Biochemist: The target is a bacterial HPr family phosphocarrier protein, and the binder is a nanobody.

Target sequence: MQTITYKITDPRGIHARPAGQLVKLISGYKSSCKMGKADQLIDGKRLLLVMKLAIQQGEEMVLQFDGPDEVEAAEAAKQFLQANL

Starting nanobody: EVQLVESGGGLVEAGGSLRLSCVASGLLLEYVDVAWFRQVPGQEREFVSHINQRGGSKYYADSVKGRFTISRDNAKNAMYLQMNELKPDDTAVYYCAAVEPGDGNPWVPSEDNFWGQGTQVTVSS

This is the structural model for those sequences.
């Protein structure tokens, strides 16, 4: 299992276009993904659940990847977050 | 914040037409499936129509098939329901919904959906 913790820097937090792009990226991997705040993780391949997290600027987001391509999935998600959020 | 806002409802005589619109903010409809449901007071929300994320597959309740047409415009972040040959039985509050893509069960309302506040359609005889 691979775990990423990332602090959101975009003033809008997790918002429409980057959220859709992130979920689409994650959905291309075989590994499962859970994401959210440390005390409440949801299925990271479900865009509507991700949008309901409402993560704001300055808040930390946890992503957990578990499966055959978990290392690749985690690295791709980390690079996406750094570039876009 | 995610919002879906319906418009285009109103009073119309039987046999008439209305076009409902639903505009989204805070969520891009191009990443989700979209649907229309309707509700008569005292009853559960009833499935009306569904269009998949890419606009390929459209589904209709038997009671509206051939009379209603669902569409979407991703550039405007909007979806539409063209309602022709309206009948008094079509009287209801109409709700648009954002639905998780790839769900093969468009018939069932879900708490995981985002919903609009509804627009009233009243068909007089």
């Amino acid at each position: 299992m691979q775990t990423i913790t990332y602090k959101i820097t975009d003033p809008r937090g997790i918002h429409a276009r980057p959220a859709g792009q992130l979920v689409k990226l994650i959905s291309g991997y075989k590994s499962s993904c859970k994401m959210g705040k440390a005390d409440q993780l949801i299925d990271g391949k479900r865009l509507l659940l991700v949008m309901k997290l409402a993560i704001q600027q300055g808040e930390e987001m946890v992503l957990q990847f578990d499966g055959p391509d978990e290392v690749e999935a985690a690295e791709a998600a980390k690079q996406f977050l750094q570039a876009n959020l | 914040e995610v919002q879906l806002v319906e418009s285009g409802g109103g009073l119309v005589e039987a046999g008439g037409s209305l076009r409902l619109s639903c505009v989204a903010s805070g969520l891009l409809l191009e990443y989700v499936d979209v649907a229309w449901f309707r509700q008569v007071p005292g009853q559960e929300r009833e499935f009306v129509s569904h269009i998949n994320q890419r606009g390929g597959s459209k589904y209709y309740a038997d009671s509206v098939k051939g009379r209603f047409t669902i569409s979407r415009d991703n550039a405007k972040n909007a979806m539409y329901l063209q309602m022709n040959e309206l009948k008094p039985d079509d009287t209801a509050v109409y709700y648009c919904a954002a639905v998780e893509p790839g769900d093969g069960n468009p018939w069932v309302p879900s708490e995981d959906n985002f919903w609009g506040q509804g627009t009233q359609v009243t068909v007089s005889s």

What is the site like?

Structural biologist: It is mostly helical. Target A16, G20, L47, L48, L49 and M51 offer a nonpolar surface, accompanied by polar Q21 and positively charged R17, K24, R46 and K52. The nanobody meets it mainly through CDR1 and CDR3. Numbering runs sequentially along each chain, without an antibody scheme. All structures and outcomes here are computed, and none has been checked by experiment.

Biochemist: With the starting design as the incumbent, what does V32D/E100Q do?

Structural biologist: It is predicted to be severely damaging, leaving no reliable pose. In the incumbent, CDR1's V32 touches target L48, while CDR3's E100 lies against target R46 and hydrogen-bonds to the backbone of L47 and L48. Putting a charge beside leucine and removing one beside arginine could both hurt.

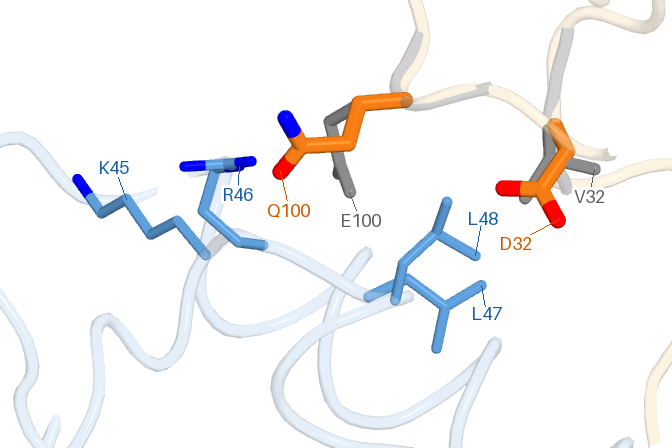
V32D/E100Q overlaid on the incumbent's pose near target R46, L47 and L48, with old side chains gray, new ones orange and target residues blue. The close-ups each come from a single predicted structure, whose polar contacts are dashed; the description keeps to bonds found in a majority of the models.

Biochemist: What about W107E?

Structural biologist: It is predicted to be tolerated, with no real change, so the incumbent stays. Neither side chain at this CDR3 position makes lasting contact with the target.

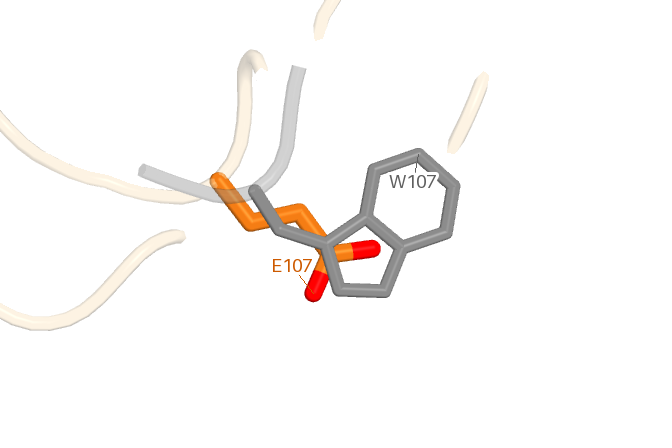
W107E, with no target residue near enough to draw.

Biochemist: And E111V?

Structural biologist: The prediction is neutral, and the incumbent remains. This CDR3 residue hydrogen-bonds to target K52 through its backbone, which valine does equally.

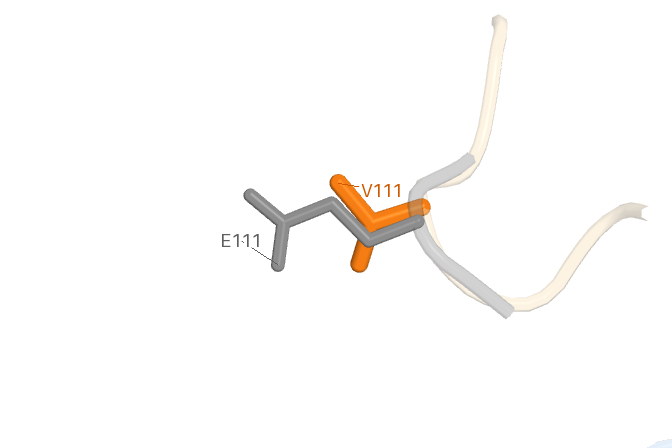
W107's neighbor along CDR3 in close-up, E111V, with no target residue drawn.

Biochemist: How does Y31R/F114P fare?

Structural biologist: The pair is predicted to be very damaging, and no dependable pose emerges. CDR1's Y31 covers target G20 and L47, and CDR3's F114 covers target L48, M51 and K52. Both rings go, and arginine brings positive charge to an already positive site, but the effects cannot be separated.

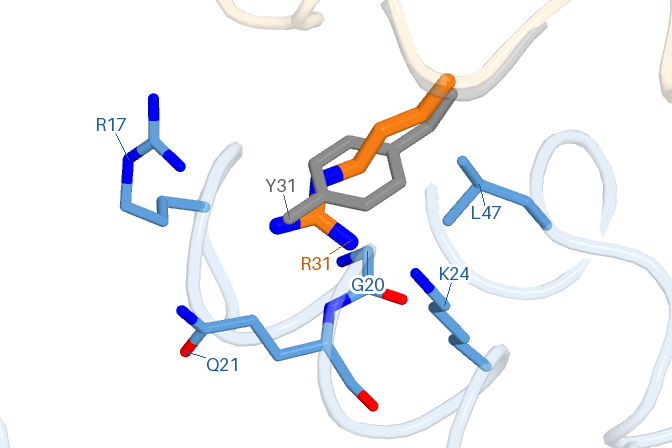
Y31R superimposed on the incumbent's pose, near target R17, G20, Q21, K24 and L47.

Biochemist: What happens with Y31F/E100D?

Structural biologist: This mutant is predicted to be advantageous and becomes the incumbent. F31 still rests on target G20 and L47, so the hydroxyl seems dispensable. D100 keeps the hydrogen bonds to the target backbone, adding a salt bridge to R46 and packing against L48. Binder D112 also gains a backbone hydrogen bond to target K52. The shorter acid may position its charge better, though either mutation could contribute.

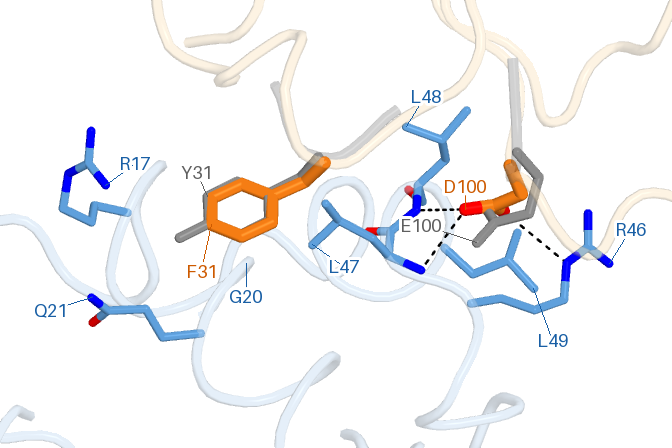
Y31F/E100D with target G20, Q21, R46, L47 and L48.

Biochemist: What does D112N/F114L do?

Structural biologist: It is predicted to be tolerated, without displacing the incumbent. In CDR3, N112 gives up the salt bridge to target R46 and contacts with L49 and K52, only grazing L48. L114 retains target L48 but loses M51 and K52, and binder E111 loses its hydrogen bond. However, binder D103 now pairs with target R46, which may compensate.

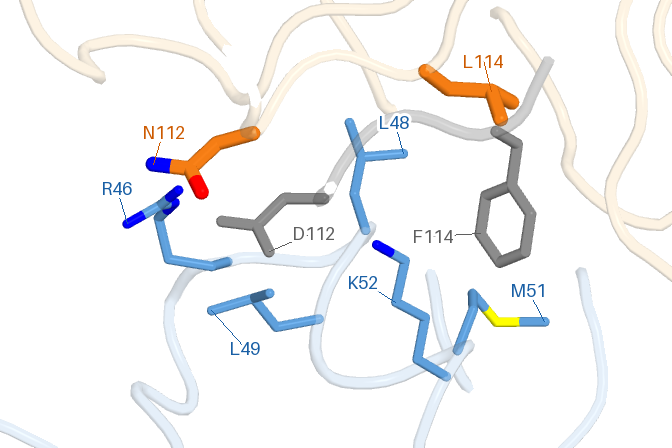
D112N/F114L beside target R46, L48, L49, M51 and K52.

Biochemist: And G26I/L27R?

Structural biologist: Severe damage is predicted, with no convincing pose. In CDR1, G26 skims target A16 and M51, while L27 nestles against target L47 and L48. Isoleucine may crowd the loop, and arginine seems a poor partner for those leucines.

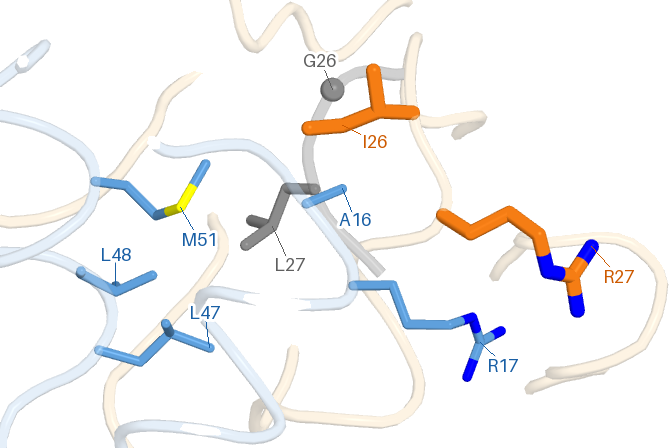
G26I/L27R placed on the incumbent's pose, near target A16, R17, L47, L48 and M51.

Biochemist: How about A98T/D112E?

Structural biologist: That is predicted to be damaging. CDR3's T98 makes fuller contact with target L48 than alanine does, and E112 keeps target R46 and L49 but loses the K52 hydrogen bond. Meanwhile, binder L27 leaves target L48, and D100 loses both hydrogen bonds to the target backbone. The larger side chains may push these neighbors out of place.

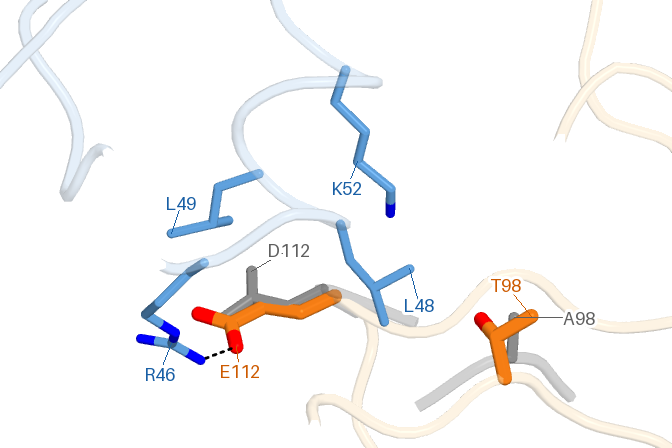
A98T/D112E with target R46, L48, L49 and K52.

Biochemist: What comes of V99I/G104P?

Structural biologist: The prediction is advantageous, making this the new incumbent. Residue 99 only brushes target L48 before and after, and residue 104 has no persistent contact, although binder F31 now also reaches target Q21. These CDR3 mutations might steady the loop, but the contacts explain little.

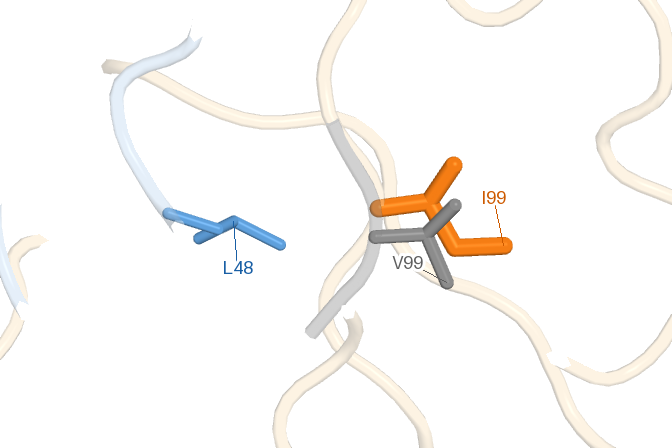
V99I beside target L48.

Biochemist: What about F31S/D112R?

Structural biologist: It is predicted to be highly damaging, and the pose becomes uncertain. Serine cannot match the ring's coverage of target G20, Q21 and L47, and arginine replaces an acid paired with target R46, inviting repulsion. Either could be responsible.

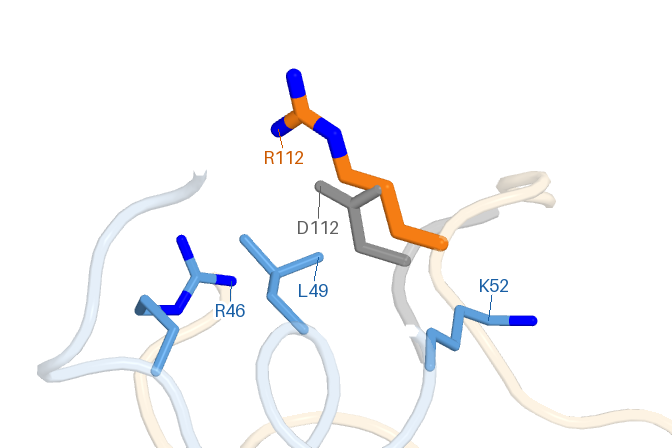
D112R with target R46, L49 and K52.

Biochemist: And W107E on this incumbent?

Structural biologist: Again it is predicted to be tolerated, and it is not carried forward. Position 107 still has no stable target contact with either residue.

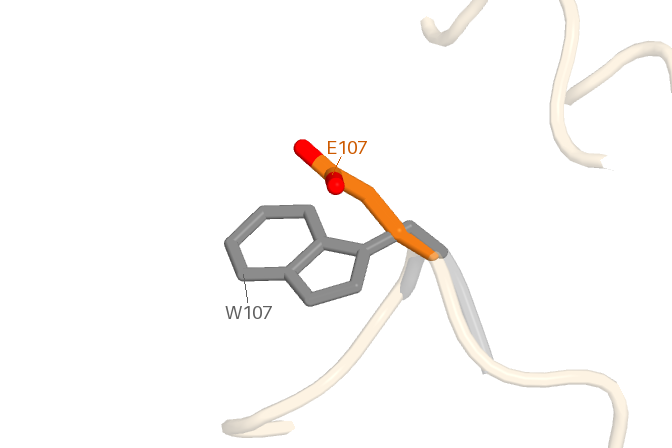
W107E, with no target residue within drawing range.

Biochemist: How does L27Q/D112G do?

Structural biologist: This pair is predicted to be damaging. Q27 trades packing on target L47 and L48 for a hydrogen bond to R17, while G112 loses its salt bridge and makes only glancing contacts. CDR1 rearranges: L28 moves from target R17 to L48, V32 meets L48, and F31 meets R17. Apparently these new contacts do not repay the losses.

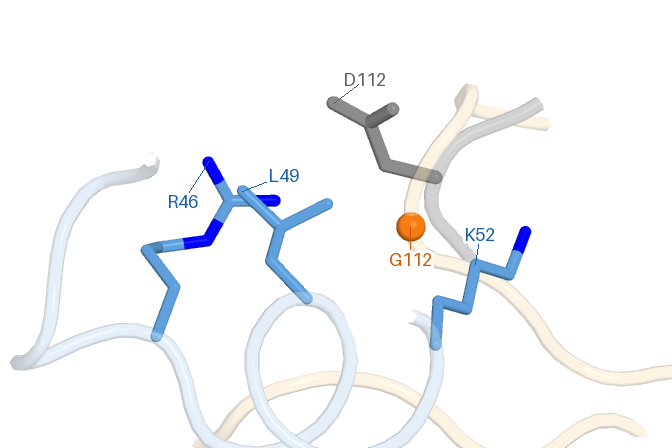
D112G near target R46, L49 and K52.

Biochemist: And L28V/D100Y?

Structural biologist: Heavy damage is predicted, without a credible pose. CDR1's L28 lies against target R17, which valine may struggle to reach. Tyrosine puts a bulky, neutral ring where D100 engages both target R46 and the adjacent backbone, a plausible cause that this pair cannot isolate.

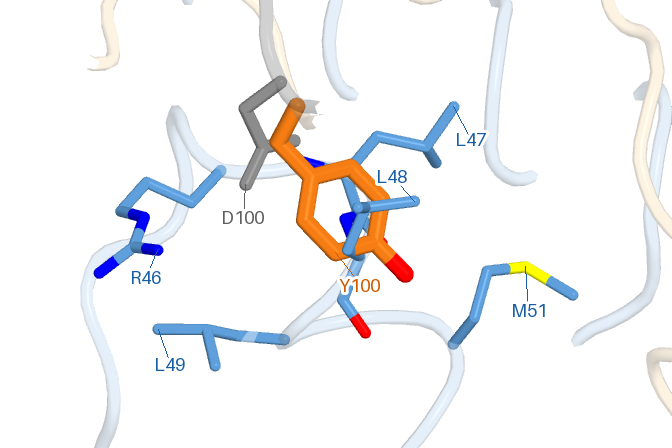
D100Y overlaid on the incumbent's pose, near target R46, L47, L48, L49 and M51.

Biochemist: What does P101V do?

Structural biologist: It is predicted to be advantageous and joins the incumbent. Neither residue at this CDR3 position consistently touches the target, but framework V2 regains a contact with target M51 seen in the starting design. Removing proline may let the loop settle differently, though the contacts do not establish why it helps.

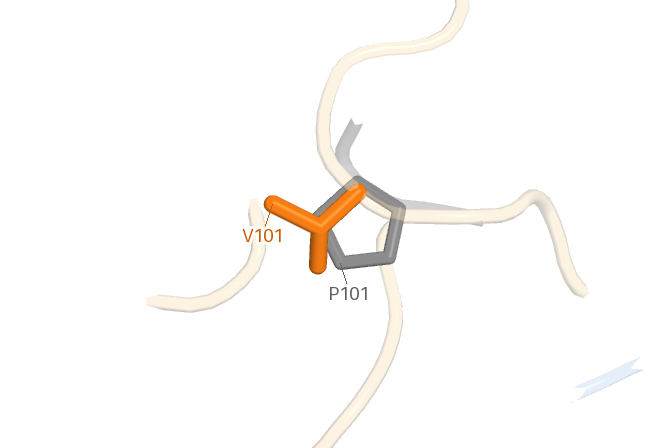
P101V, with no target residue close enough to show.

Biochemist: What about L28P/D100E?

Structural biologist: The mutant is predicted to be strongly damaging. P28 touches target A16 instead of R17, and E100 keeps its hydrogen bonds to the target backbone but loses the R46 salt bridge. Binder V32 gains target L48, while V2, F31 and D112 lose contacts with target M51, G20 and K52, respectively. The starting design accommodates E100, so proline distorting CDR1 may be part of the cost.

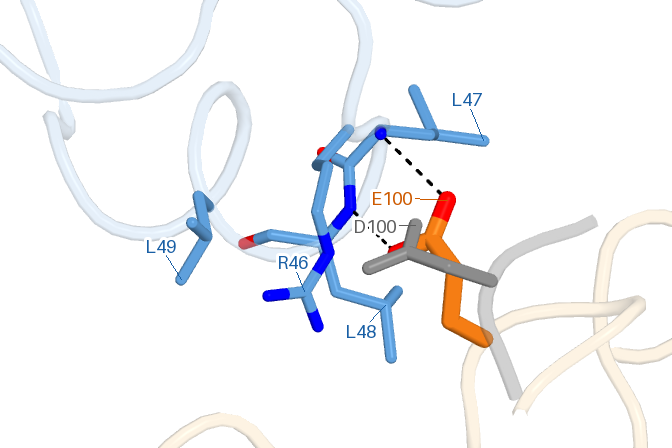
D100E beside target R46, L47, L48 and L49.

Biochemist: And R54N?

Structural biologist: No appreciable change is predicted, so the incumbent stands. CDR2's R54 sits near the like charge of target K24, whereas asparagine makes no regular contact. That repulsion presumably costs little.

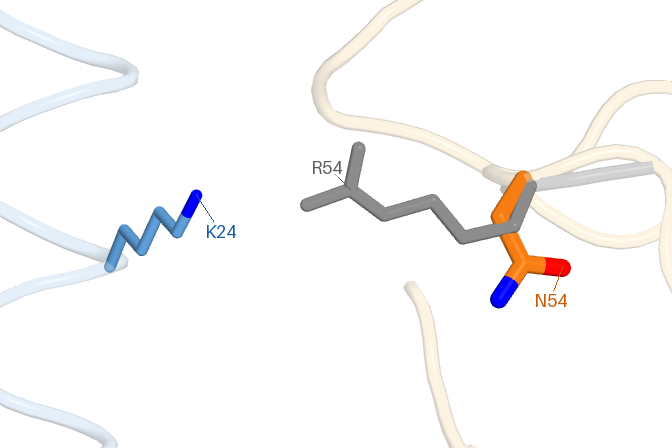
R54N with target K24.

Biochemist: How does G26A/L27G fare?

Structural biologist: It is predicted to be damaging. A26 just skims target A16, and G27 abandons target L47 and L48, only grazing A16 and R17. Binder L28 also loses target R17, and D112 its hydrogen bond to K52. Lost nonpolar packing is a likely contributor.

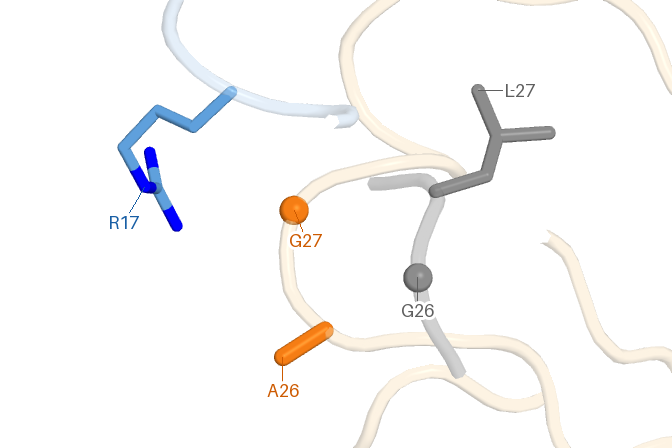
G26A/L27G near target R17, with the old binder laid onto the new pose.

Biochemist: What happens with D112L/F114Y?

Structural biologist: The prediction is damaging. Y114 preserves the contacts with target L48, M51 and K52, while L112 keeps only target L49. Binder V2 and E111 also lose their contacts. Unlike in D112N/F114L, no other acid steps in at target R46, which may explain the difference, though the added hydroxyl could matter too.

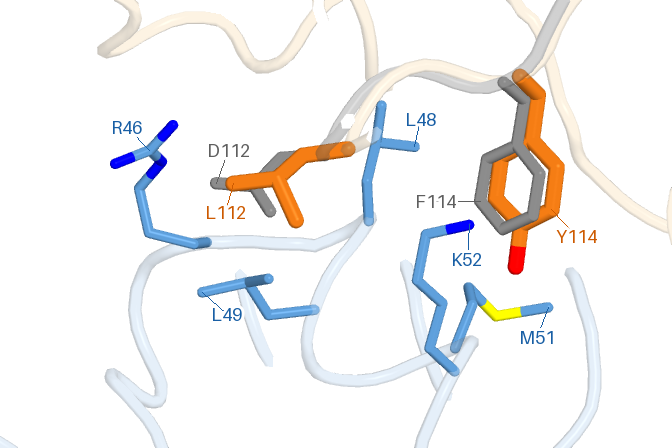
D112L/F114Y with target R46, L48, L49, M51 and K52.

Biochemist: And D100K?

Structural biologist: On its own, it is predicted to be severely damaging, with no trustworthy pose. Lysine would face the like charge of target R46 and cannot accept hydrogen bonds from the L47 and L48 backbone as aspartate can.

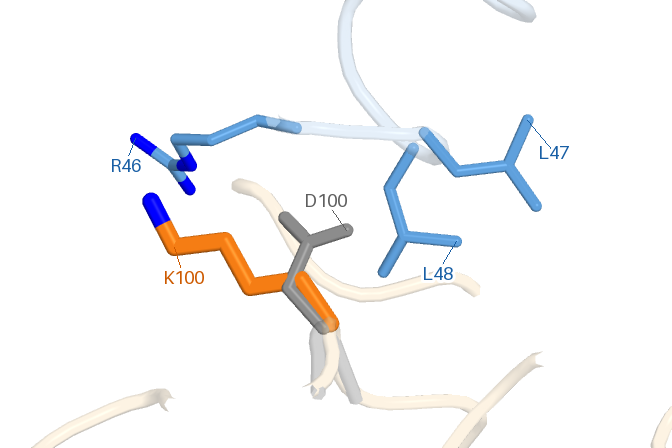
D100K superimposed on the incumbent's pose, near target R46, L47 and L48.

Biochemist: Which design comes out best overall?

Structural biologist: The one carrying Y31F/V99I/E100D/P101V/G104P. It is predicted to be far better than the start, with moderate confidence in its interface.

Final nanobody: EVQLVESGGGLVEAGGSLRLSCVASGLLLEFVDVAWFRQVPGQEREFVSHINQRGGSKYYADSVKGRFTISRDNAKNAMYLQMNELKPDDTAVYYCAAIDVGDPNPWVPSEDNFWGQGTQVTVSS

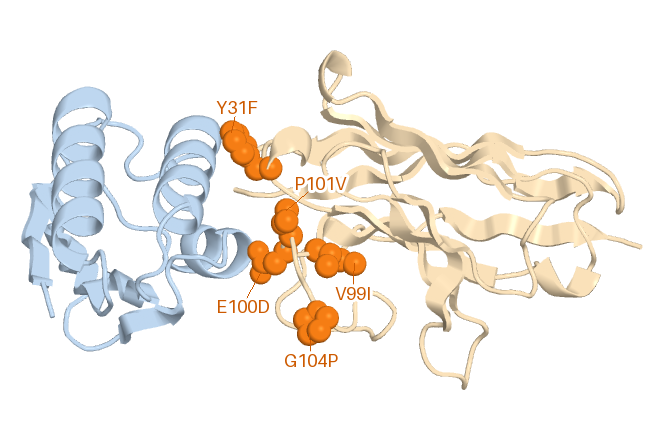
The whole final complex, with the target pale blue, the binder pale orange and side chains differing from the start as orange spheres.

Biochemist: So what does this target want from a binder?

Structural biologist: The predictions favor nonpolar coverage of its leucines, with acids beside R46. The clearest case is binder position 100, where aspartate engages both target R46 and the backbone of L47 and L48. Aspartate at 112 supplies another salt bridge, though D103 may substitute.

The favored nonpolar residues are leucine at 27 against target L47 and L48, leucine at 28 against R17, an aromatic ring at 31 over G20 and L47, and phenylalanine at 114 against L48 and M51, where leucine is tolerated in one pairing. That evidence comes from double mutants, so individual contributions are uncertain. Away from direct packing, the models prefer V101 and the I99/P104 pair, while positions 54, 107 and 111 accept the replacements tried.

The predictions argue against positive charge facing target R46, against removing an acid there without a substitute, and against polar or tiny residues at binder positions 27 and 31.